The target is a 4'-phosphopantetheinyl transferase superfamily protein from Bacillus.

Target sequence: MNIYKVRVPGNIEHDIMQKLIRLVSKEKQMKIQKYKRKPDQYSALIGDILIRYLITTNFSIENKDIKYEYNEYGKPYVDELNNFHFNISHSESWVVGVIHEEEVGIDVEKVRPIDTTMIKNIFTEEEFNYLNSLNVEQQLEVFYELWTIKESFVKWIGKGLTIPLNSFVINKNTIFYGDMLSNEVYYKKFTIGKDYKLSCCASLDSFPELIIEIDFVDLCYYFIENKDFYLV

Starting binder: MSEFTKKKLEELEEVIKELMEDPDDENLRRLLKLVREIKAKGEDVDIEKFISAFEELQMKAQMKGYGNDELFDEIYRILMELR

Co-folded model of the target and the binder:
Amino acid sequence: MNIYKVRVPGNIEHDIMQKLIRLVSKEKQMKIQKYKRKPDQYSALIGDILIRYLITTNFSIENKDIKYEYNEYGKPYVDELNNFHFNISHSESWVVGVIHEEEVGIDVEKVRPIDTTMIKNIFTEEEFNYLNSLNVEQQLEVFYELWTIKESFVKWIGKGLTIPLNSFVINKNTIFYGDMLSNEVYYKKFTIGKDYKLSCCASLDSFPELIIEIDFVDLCYYFIENKDFYLV
Amino acid sequence: MSEFTKKKLEELEEVIKELMEDPDDENLRRLLKLVREIKAKGEDVDIEKFISAFEELQMKAQMKGYGNDELFDEIYRILMELR
Repeated sequence: MNIYKVRVPGNIEHDIMQKLIRLVSKEKQMKIQKYKRKPDQYSALIGDILIRYLITTNFSIENKDIKYEYNEYGKPYVDELNNFHFNISHSESWVVGVIHEEEVGIDVEKVRPIDTTMIKNIFTEEEFNYLNSLNVEQQLEVFYELWTIKESFVKWIGKGLTIPLNSFVINKNTIFYGDMLSNEVYYKKFTIGKDYKLSCCASLDSFPELIIEIDFVDLCYYFIENKDFYLV
Repeated sequence: MSEFTKKKLEELEEVIKELMEDPDDENLRRLLKLVREIKAKGEDVDIEKFISAFEELQMKAQMKGYGNDELFDEIYRILMELR
């Protein structure tokens, strides 16, 4: 398993953006254009090209031959690759991607103040009571830790909105969900920056110690200088 | 359950997913319109999945710095009436 991070630039020059858009499918281009905010457009595009970069650098597959497919819940995959699973998350200044030989989920969130009146409905009673026993600063930190662990687990399952966050419990490094055994799933928390929480969930306890940073400019040079990578 | 209601529940799920990625007033009003149409049809629906998803959406929108308490409260009220 390897985990990668890319810092989202504050601005992408129009000419560069037009070239990067040509790296992704027509369907993805249309989806990106529907986002109202430029940071969301950037994060969606960078997430897609990050996985294309990892595929083209690790396998004998050209970018034009990469076909993203989606399960019935919207989780992306690439059917041509045996034992290649990935997941993507983004928040504010960061896009993160994980690649693994088995199913994997990842979630990143910028820590910011929230109205805590909703927490009772989001988490289990046990989790809410634990949060409520903490001071305000610790409450915020633990909330985002729990949220990212739970979202990474839901993404690992790959069944989308069918898994409510209050339908399972995180307790003492263990996920309790239905009849699932404690050795069927693992999670790990990572540091990506002072004001972020990042968690990854997988069926194997093979988590890396470090996150690999890929420079956005280096991604651009890798793709833009080779016209064979453009899909349109 | 009718084909009308099935189609509207599918649209509801898609709009919730869009709002989780990019919360805005336009798509939140689309969500409100959908829940009103489902309620007006008056069929029995298993709405619990969508209540849970909407509660997660409210939290996720807040985490992104988006708020529209009037629209969120109105949608939540209709979802609770469908329970």

All structures and binding outcomes here are computed, not measured.

Binder D24, in a loop, rests against target K36. Is D24E predicted to weaken the interaction? No, it is essentially unaffected. The longer acid adds a salt bridge to target R37, to no evident benefit. The template, meaning the best design so far, remains the starting binder.

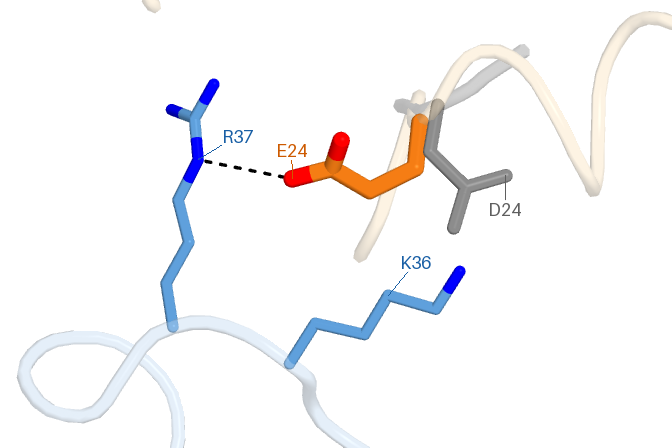
D24E beside target K36 and R37, with the old side chain gray, the new one orange and target residues blue. The close-ups each come from a single predicted structure, whose polar contacts are dashed; only those that persist from model to model count as bonds in the text.

On binder helix 3, E55 lies against target N121, and M59 sits among target M118, I119, I122, F143 and W147. Is D24E/E55F/M59R expected to bind worse than the template? Yes, far worse. The binder cannot be placed reliably. Since D24E alone is harmless, a charged arginine in that hydrophobic pocket is a likely culprit, though E55F may contribute.

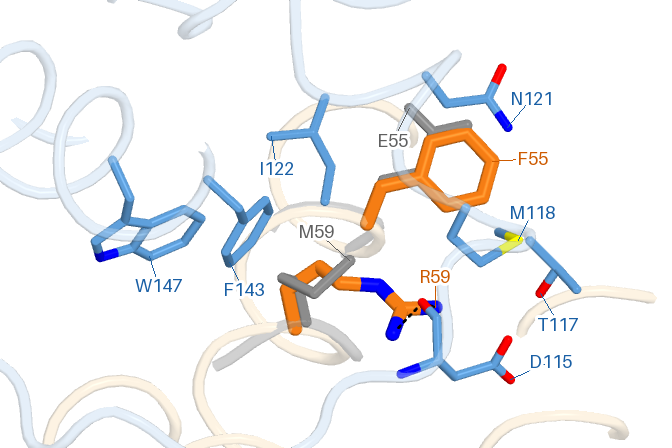
M59R and E55F with target M118, N121, I122, F143 and W147.

Binder K64 only grazes target R112. Is K64N predicted to be the better binder? No, it is comparable and is not kept. Asparagine grazes the same residue, suggesting that the lysine contributes little in this template.

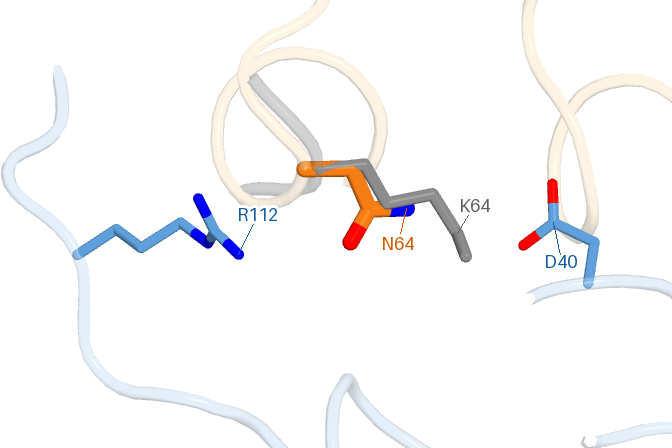
K64N near target D40 and R112.

Binder K49 skims target L161, and S52 meets target P164. Binder M63 nestles among target E109, F143, Y144 and W147, its backbone hydrogen-bonded to R112. Does predicted binding get worse or better with K49M/S52T/M63S? Much worse. No dependable binding mode emerges. Serine may leave the aromatic pocket underfilled, but the mutations cannot be separated.

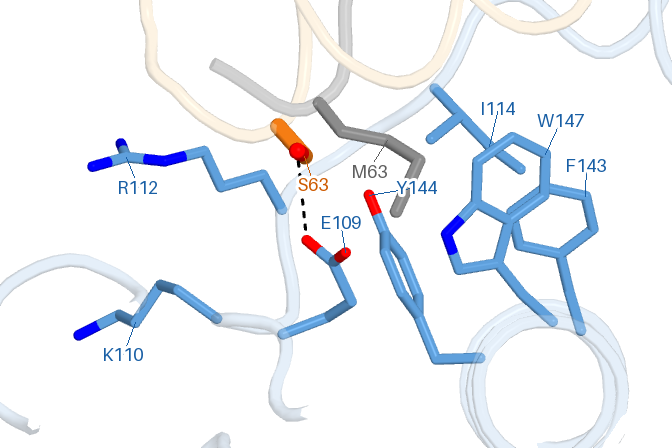
M63S with target E109, R112, F143, Y144 and W147.

Binder loop residue D22 touches target Y35 and lies near the like-charged D40, while binder E55 meets target N121 and K64 grazes target R112. Would D22G/E55A/K64I make the modelled binding worse or better? Worse. G22 has no lasting contact, A55 shifts toward target M118 and I122, and I64 remains marginal. Lost contact at 22 or 55 may outweigh the relief from repulsion.

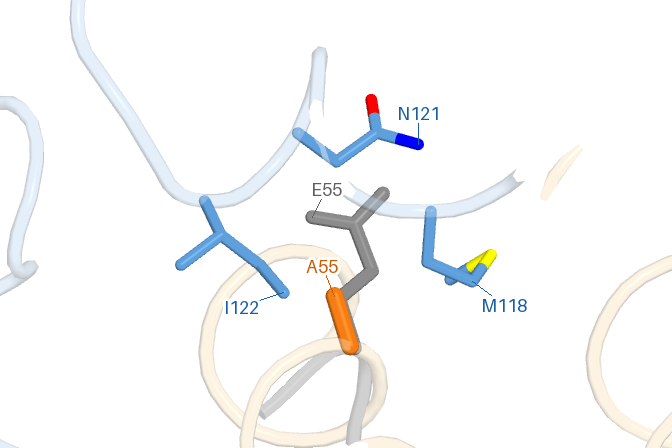
E55A with target M118, N121 and I122.

Does D24Q, which neutralizes the binder residue resting on target K36, weaken the predicted interaction? No, it is essentially unchanged, and the template stays. Glutamine keeps that contact, so the charge seems dispensable.

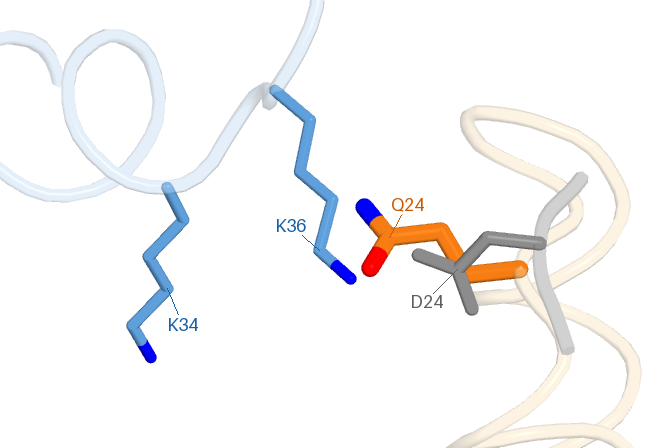
D24Q beside target K34 and K36.

Binder M63 occupies the pocket of target E109, F143, Y144 and W147. Is M63V expected to bind worse than the template? No, it is equivalent and is not adopted. Valine reaches the same residues, so a smaller hydrophobic side chain apparently suffices. The backbone bond to target R112 and binder K60's salt bridge to target E109 disappear, perhaps offset by new hydrogen bonds and less repulsion elsewhere.

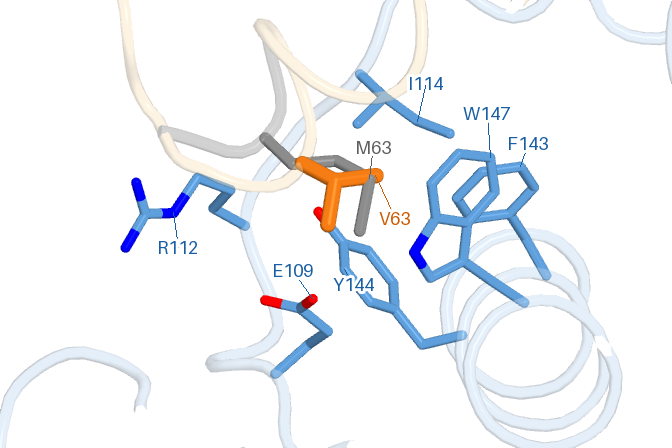
M63V with target E109, F143, Y144 and W147.

Binder D24 contacts target K36, while binder K49 and K64 just brush target L161 and R112, respectively. Is D24M/K49R/K64Y predicted to be the better binder? No, it is worse. Y64 hydrogen-bonds to target D40, but M24 loosens from K36 and R49 makes only glancing contacts. The looser loop may matter, though the cause is unclear.

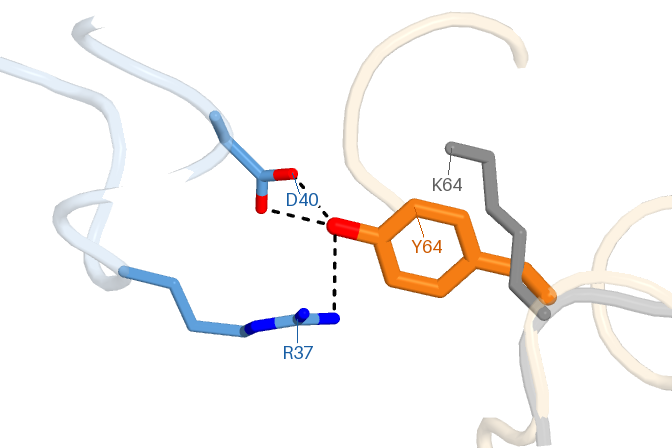
K64Y near target R37 and D40.

Binder E56 lies against target L165, near the like-charged E151. Binder Q62 touches target I114 and D115 and hydrogen-bonds to the D115 backbone, while M63 fills the aromatic pocket. Does predicted binding get worse or better with E56L/Q62K/M63L? Far worse. The model finds no convincing placement. Because valine is tolerated at 63, the changes at 56 and 62 are suspects, although leucine's shape could also fit poorly.

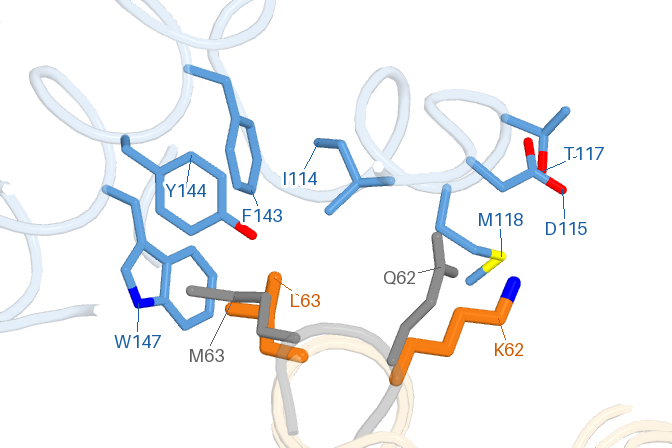
M63L and Q62K with target I114, D115, F143, Y144 and W147.

Binder D22 touches target Y35, with its negative charge close to target D40. Would D22S make the modelled binding worse or better? Better, and it becomes the template. Serine keeps the Y35 contact and hydrogen-bonds to D40, probably turning repulsion into attraction, whereas glycine offers no hydroxyl for such a bond. Binder E21 now also meets target Y35, and binder K64 gains a backbone hydrogen bond to target R37.

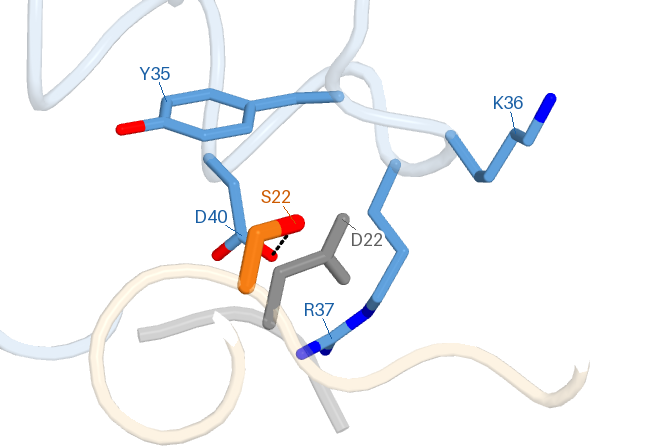
D22S with target Y35, K36, R37 and D40.

Binder I16, on helix 1, leans on target L161, E55 meets target N121, and M63 sits in the aromatic pocket. Is I16L/E55G/M63K predicted to weaken the interaction? Yes, greatly. L16 keeps its contact, but G55 loses N121. K63 forms a salt bridge with target E109 while giving up F143 and W147. That lost hydrophobic contact plausibly hurts, and glycine may also destabilize helix 3.

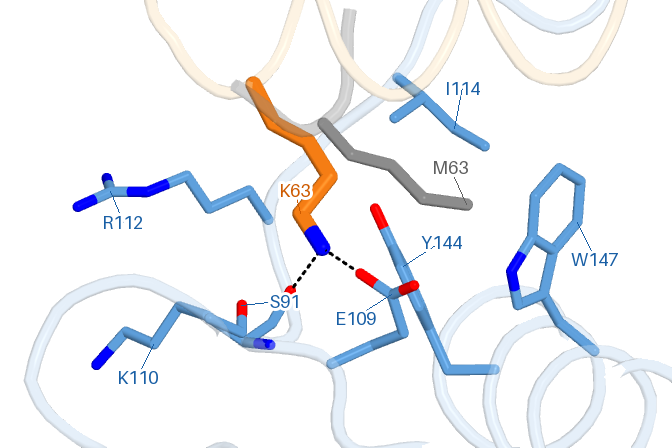
M63K with target E109, K110, R112, Y144 and W147.

In this template, binder M59 contacts target I114, M118, F143 and W147. Is M59V expected to bind worse? No, it is equivalent, so methionine stays. Valine keeps both aromatic contacts and trades the others for target I122, apparently an even exchange.

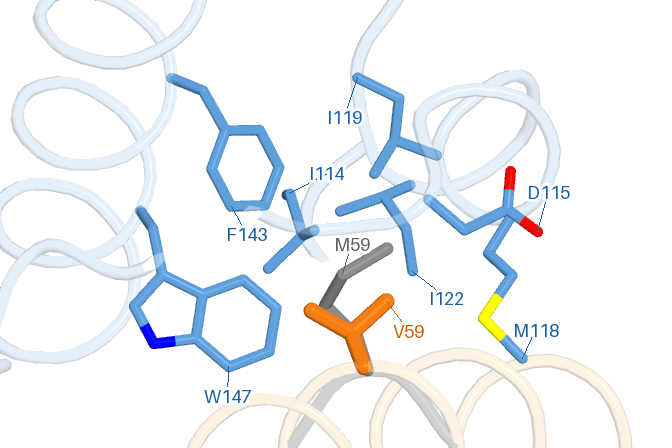
M59V with target I114, M118, I122, F143 and W147.

Binder E21 touches target Y35 and hydrogen-bonds to H90, while binder E55 and Q58 lie against target N121 and M118, respectively. Is E21L/E55Q/Q58N predicted to be the better binder? No, it is worse. L21 retains Y35 but cannot bond to H90, and Q55 and N58 only skim the target. These losses probably add up.

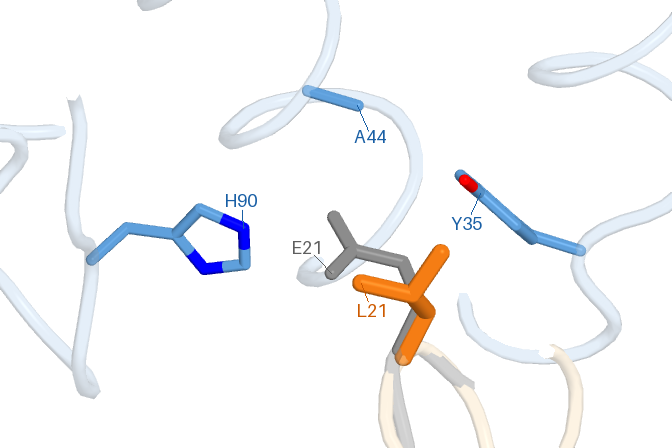
E21L with target Y35, A44 and H90.

Binder K64 now forms a salt bridge with target D40 besides its backbone bond to R37, while binder E21 bonds to target H90 and E55 meets target N121. Does predicted binding get worse or better with E21P/E55D/K64H? Worse. P21 touches only target Y35, and D55 and H64 hardly engage. Losing the H90 bond and the salt bridge is a likely reason, though no mutation is isolated.

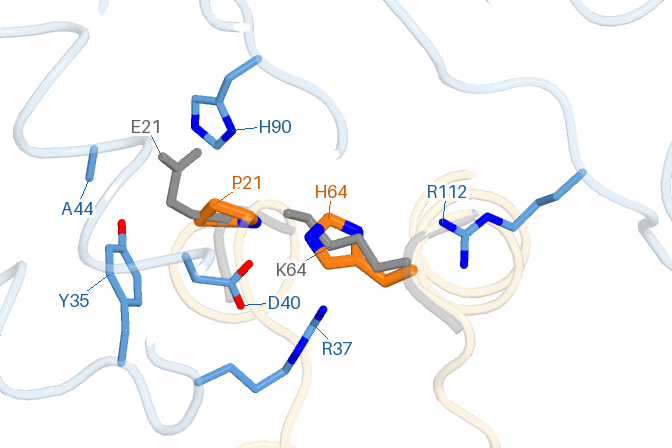
K64H and E21P with target Y35, R37, D40 and H90.

Binder E26, on helix 2, forms a salt bridge with target K36. Would E26V make the modelled binding worse or better? Worse. Valine makes no lasting target contact, and since it is the only mutation, the lost charge pair is the probable cause.

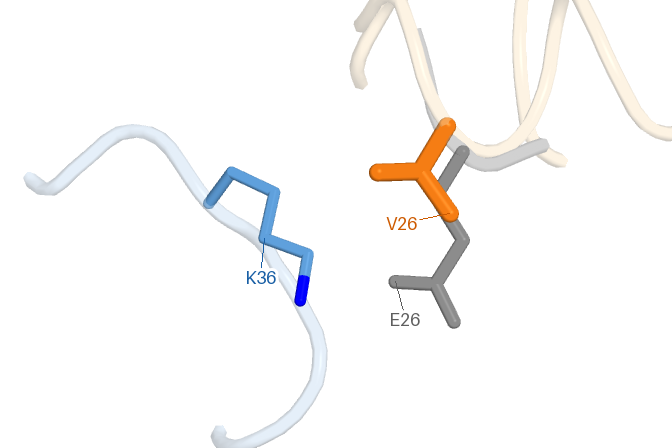
E26V near target K36.

Binder M59 and M63 both contact target F143 and W147, and binder K64 pairs with target D40. Is M59L/M63Q/K64R predicted to weaken the interaction? Yes, it does. L59 keeps the aromatic contacts and R64 keeps the salt bridge. Q63 hydrogen-bonds to target Y144 but loses E109 and F143, and binder I16 slips off target L161. A polar side chain at 63 is the leading suspect, though unproven.

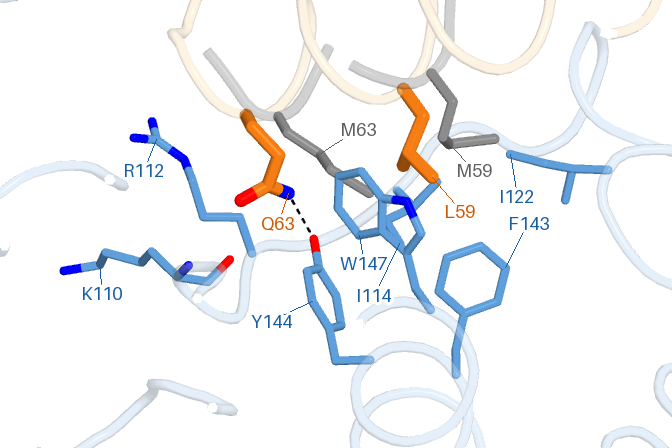
M63Q and M59L with target R112, I122, F143, Y144 and W147.

Binder L34, on helix 2, makes no lasting target contact, K49 touches target T162, and M59 sits against target I114, M118, F143 and W147. Is L34I/K49I/M59V expected to bind worse than the template? No, it is better, and it becomes the template. I49 contacts both target T162 and P164, V59 again takes up I122, and I34 stays off the interface. As M59V alone is neutral, added hydrophobic contact at 49 is a plausible reason, but L34I or the combination could matter.

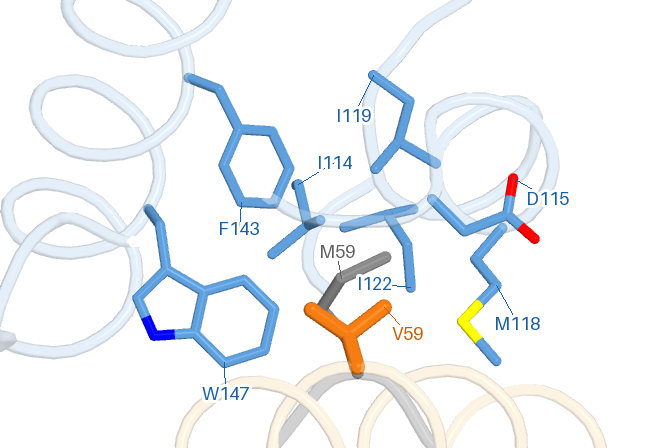
M59V with target I114, M118, I122, F143 and W147.

The best design overall carries D22S/L34I/K49I/M59V. It is predicted to bind far better than the starting binder, with a confidently modelled interface.

Final binder: MSEFTKKKLEELEEVIKELMESPDDENLRRLLKIVREIKAKGEDVDIEIFISAFEELQVKAQMKGYGNDELFDEIYRILMELR

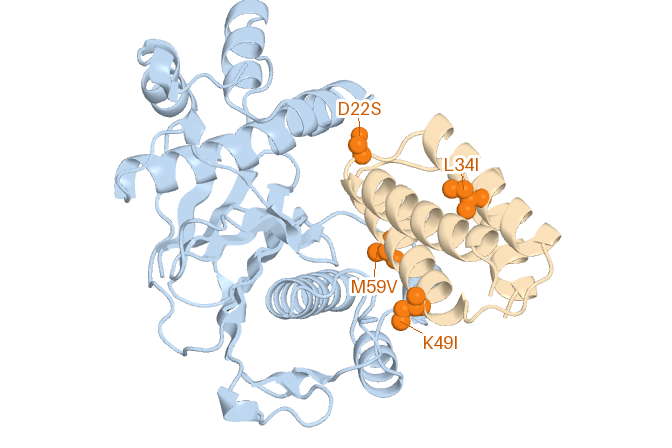
The final complex, with the target pale blue, the binder pale orange and side chains that differ from the start as orange spheres.

For this target, the predictions favor hydrophobic side chains at binder positions 59 and 63, against target F143 and W147, where methionine or valine serves. Binder I16, M20 and A53 cover target L161, and I49 and S52 meet target P164.

Around these contacts, they favor matched polar partners. The clearest cases are a small neutral hydrogen-bond donor at binder 22 for target D40 and an acid at binder 26 for target K36. Evidence from combined mutations also supports keeping binder E21 for target H90, E55 for N121, Q62 for D115 and, once S22 is present, a positive charge at 64 for D40. Binder position 24 accepts aspartate, glutamate or glutamine.

The predictions disfavor an acid at binder 22 and removal of the acid at 26. Charged or polar side chains at 59 or 63 are also best avoided, although these appear only alongside other mutations.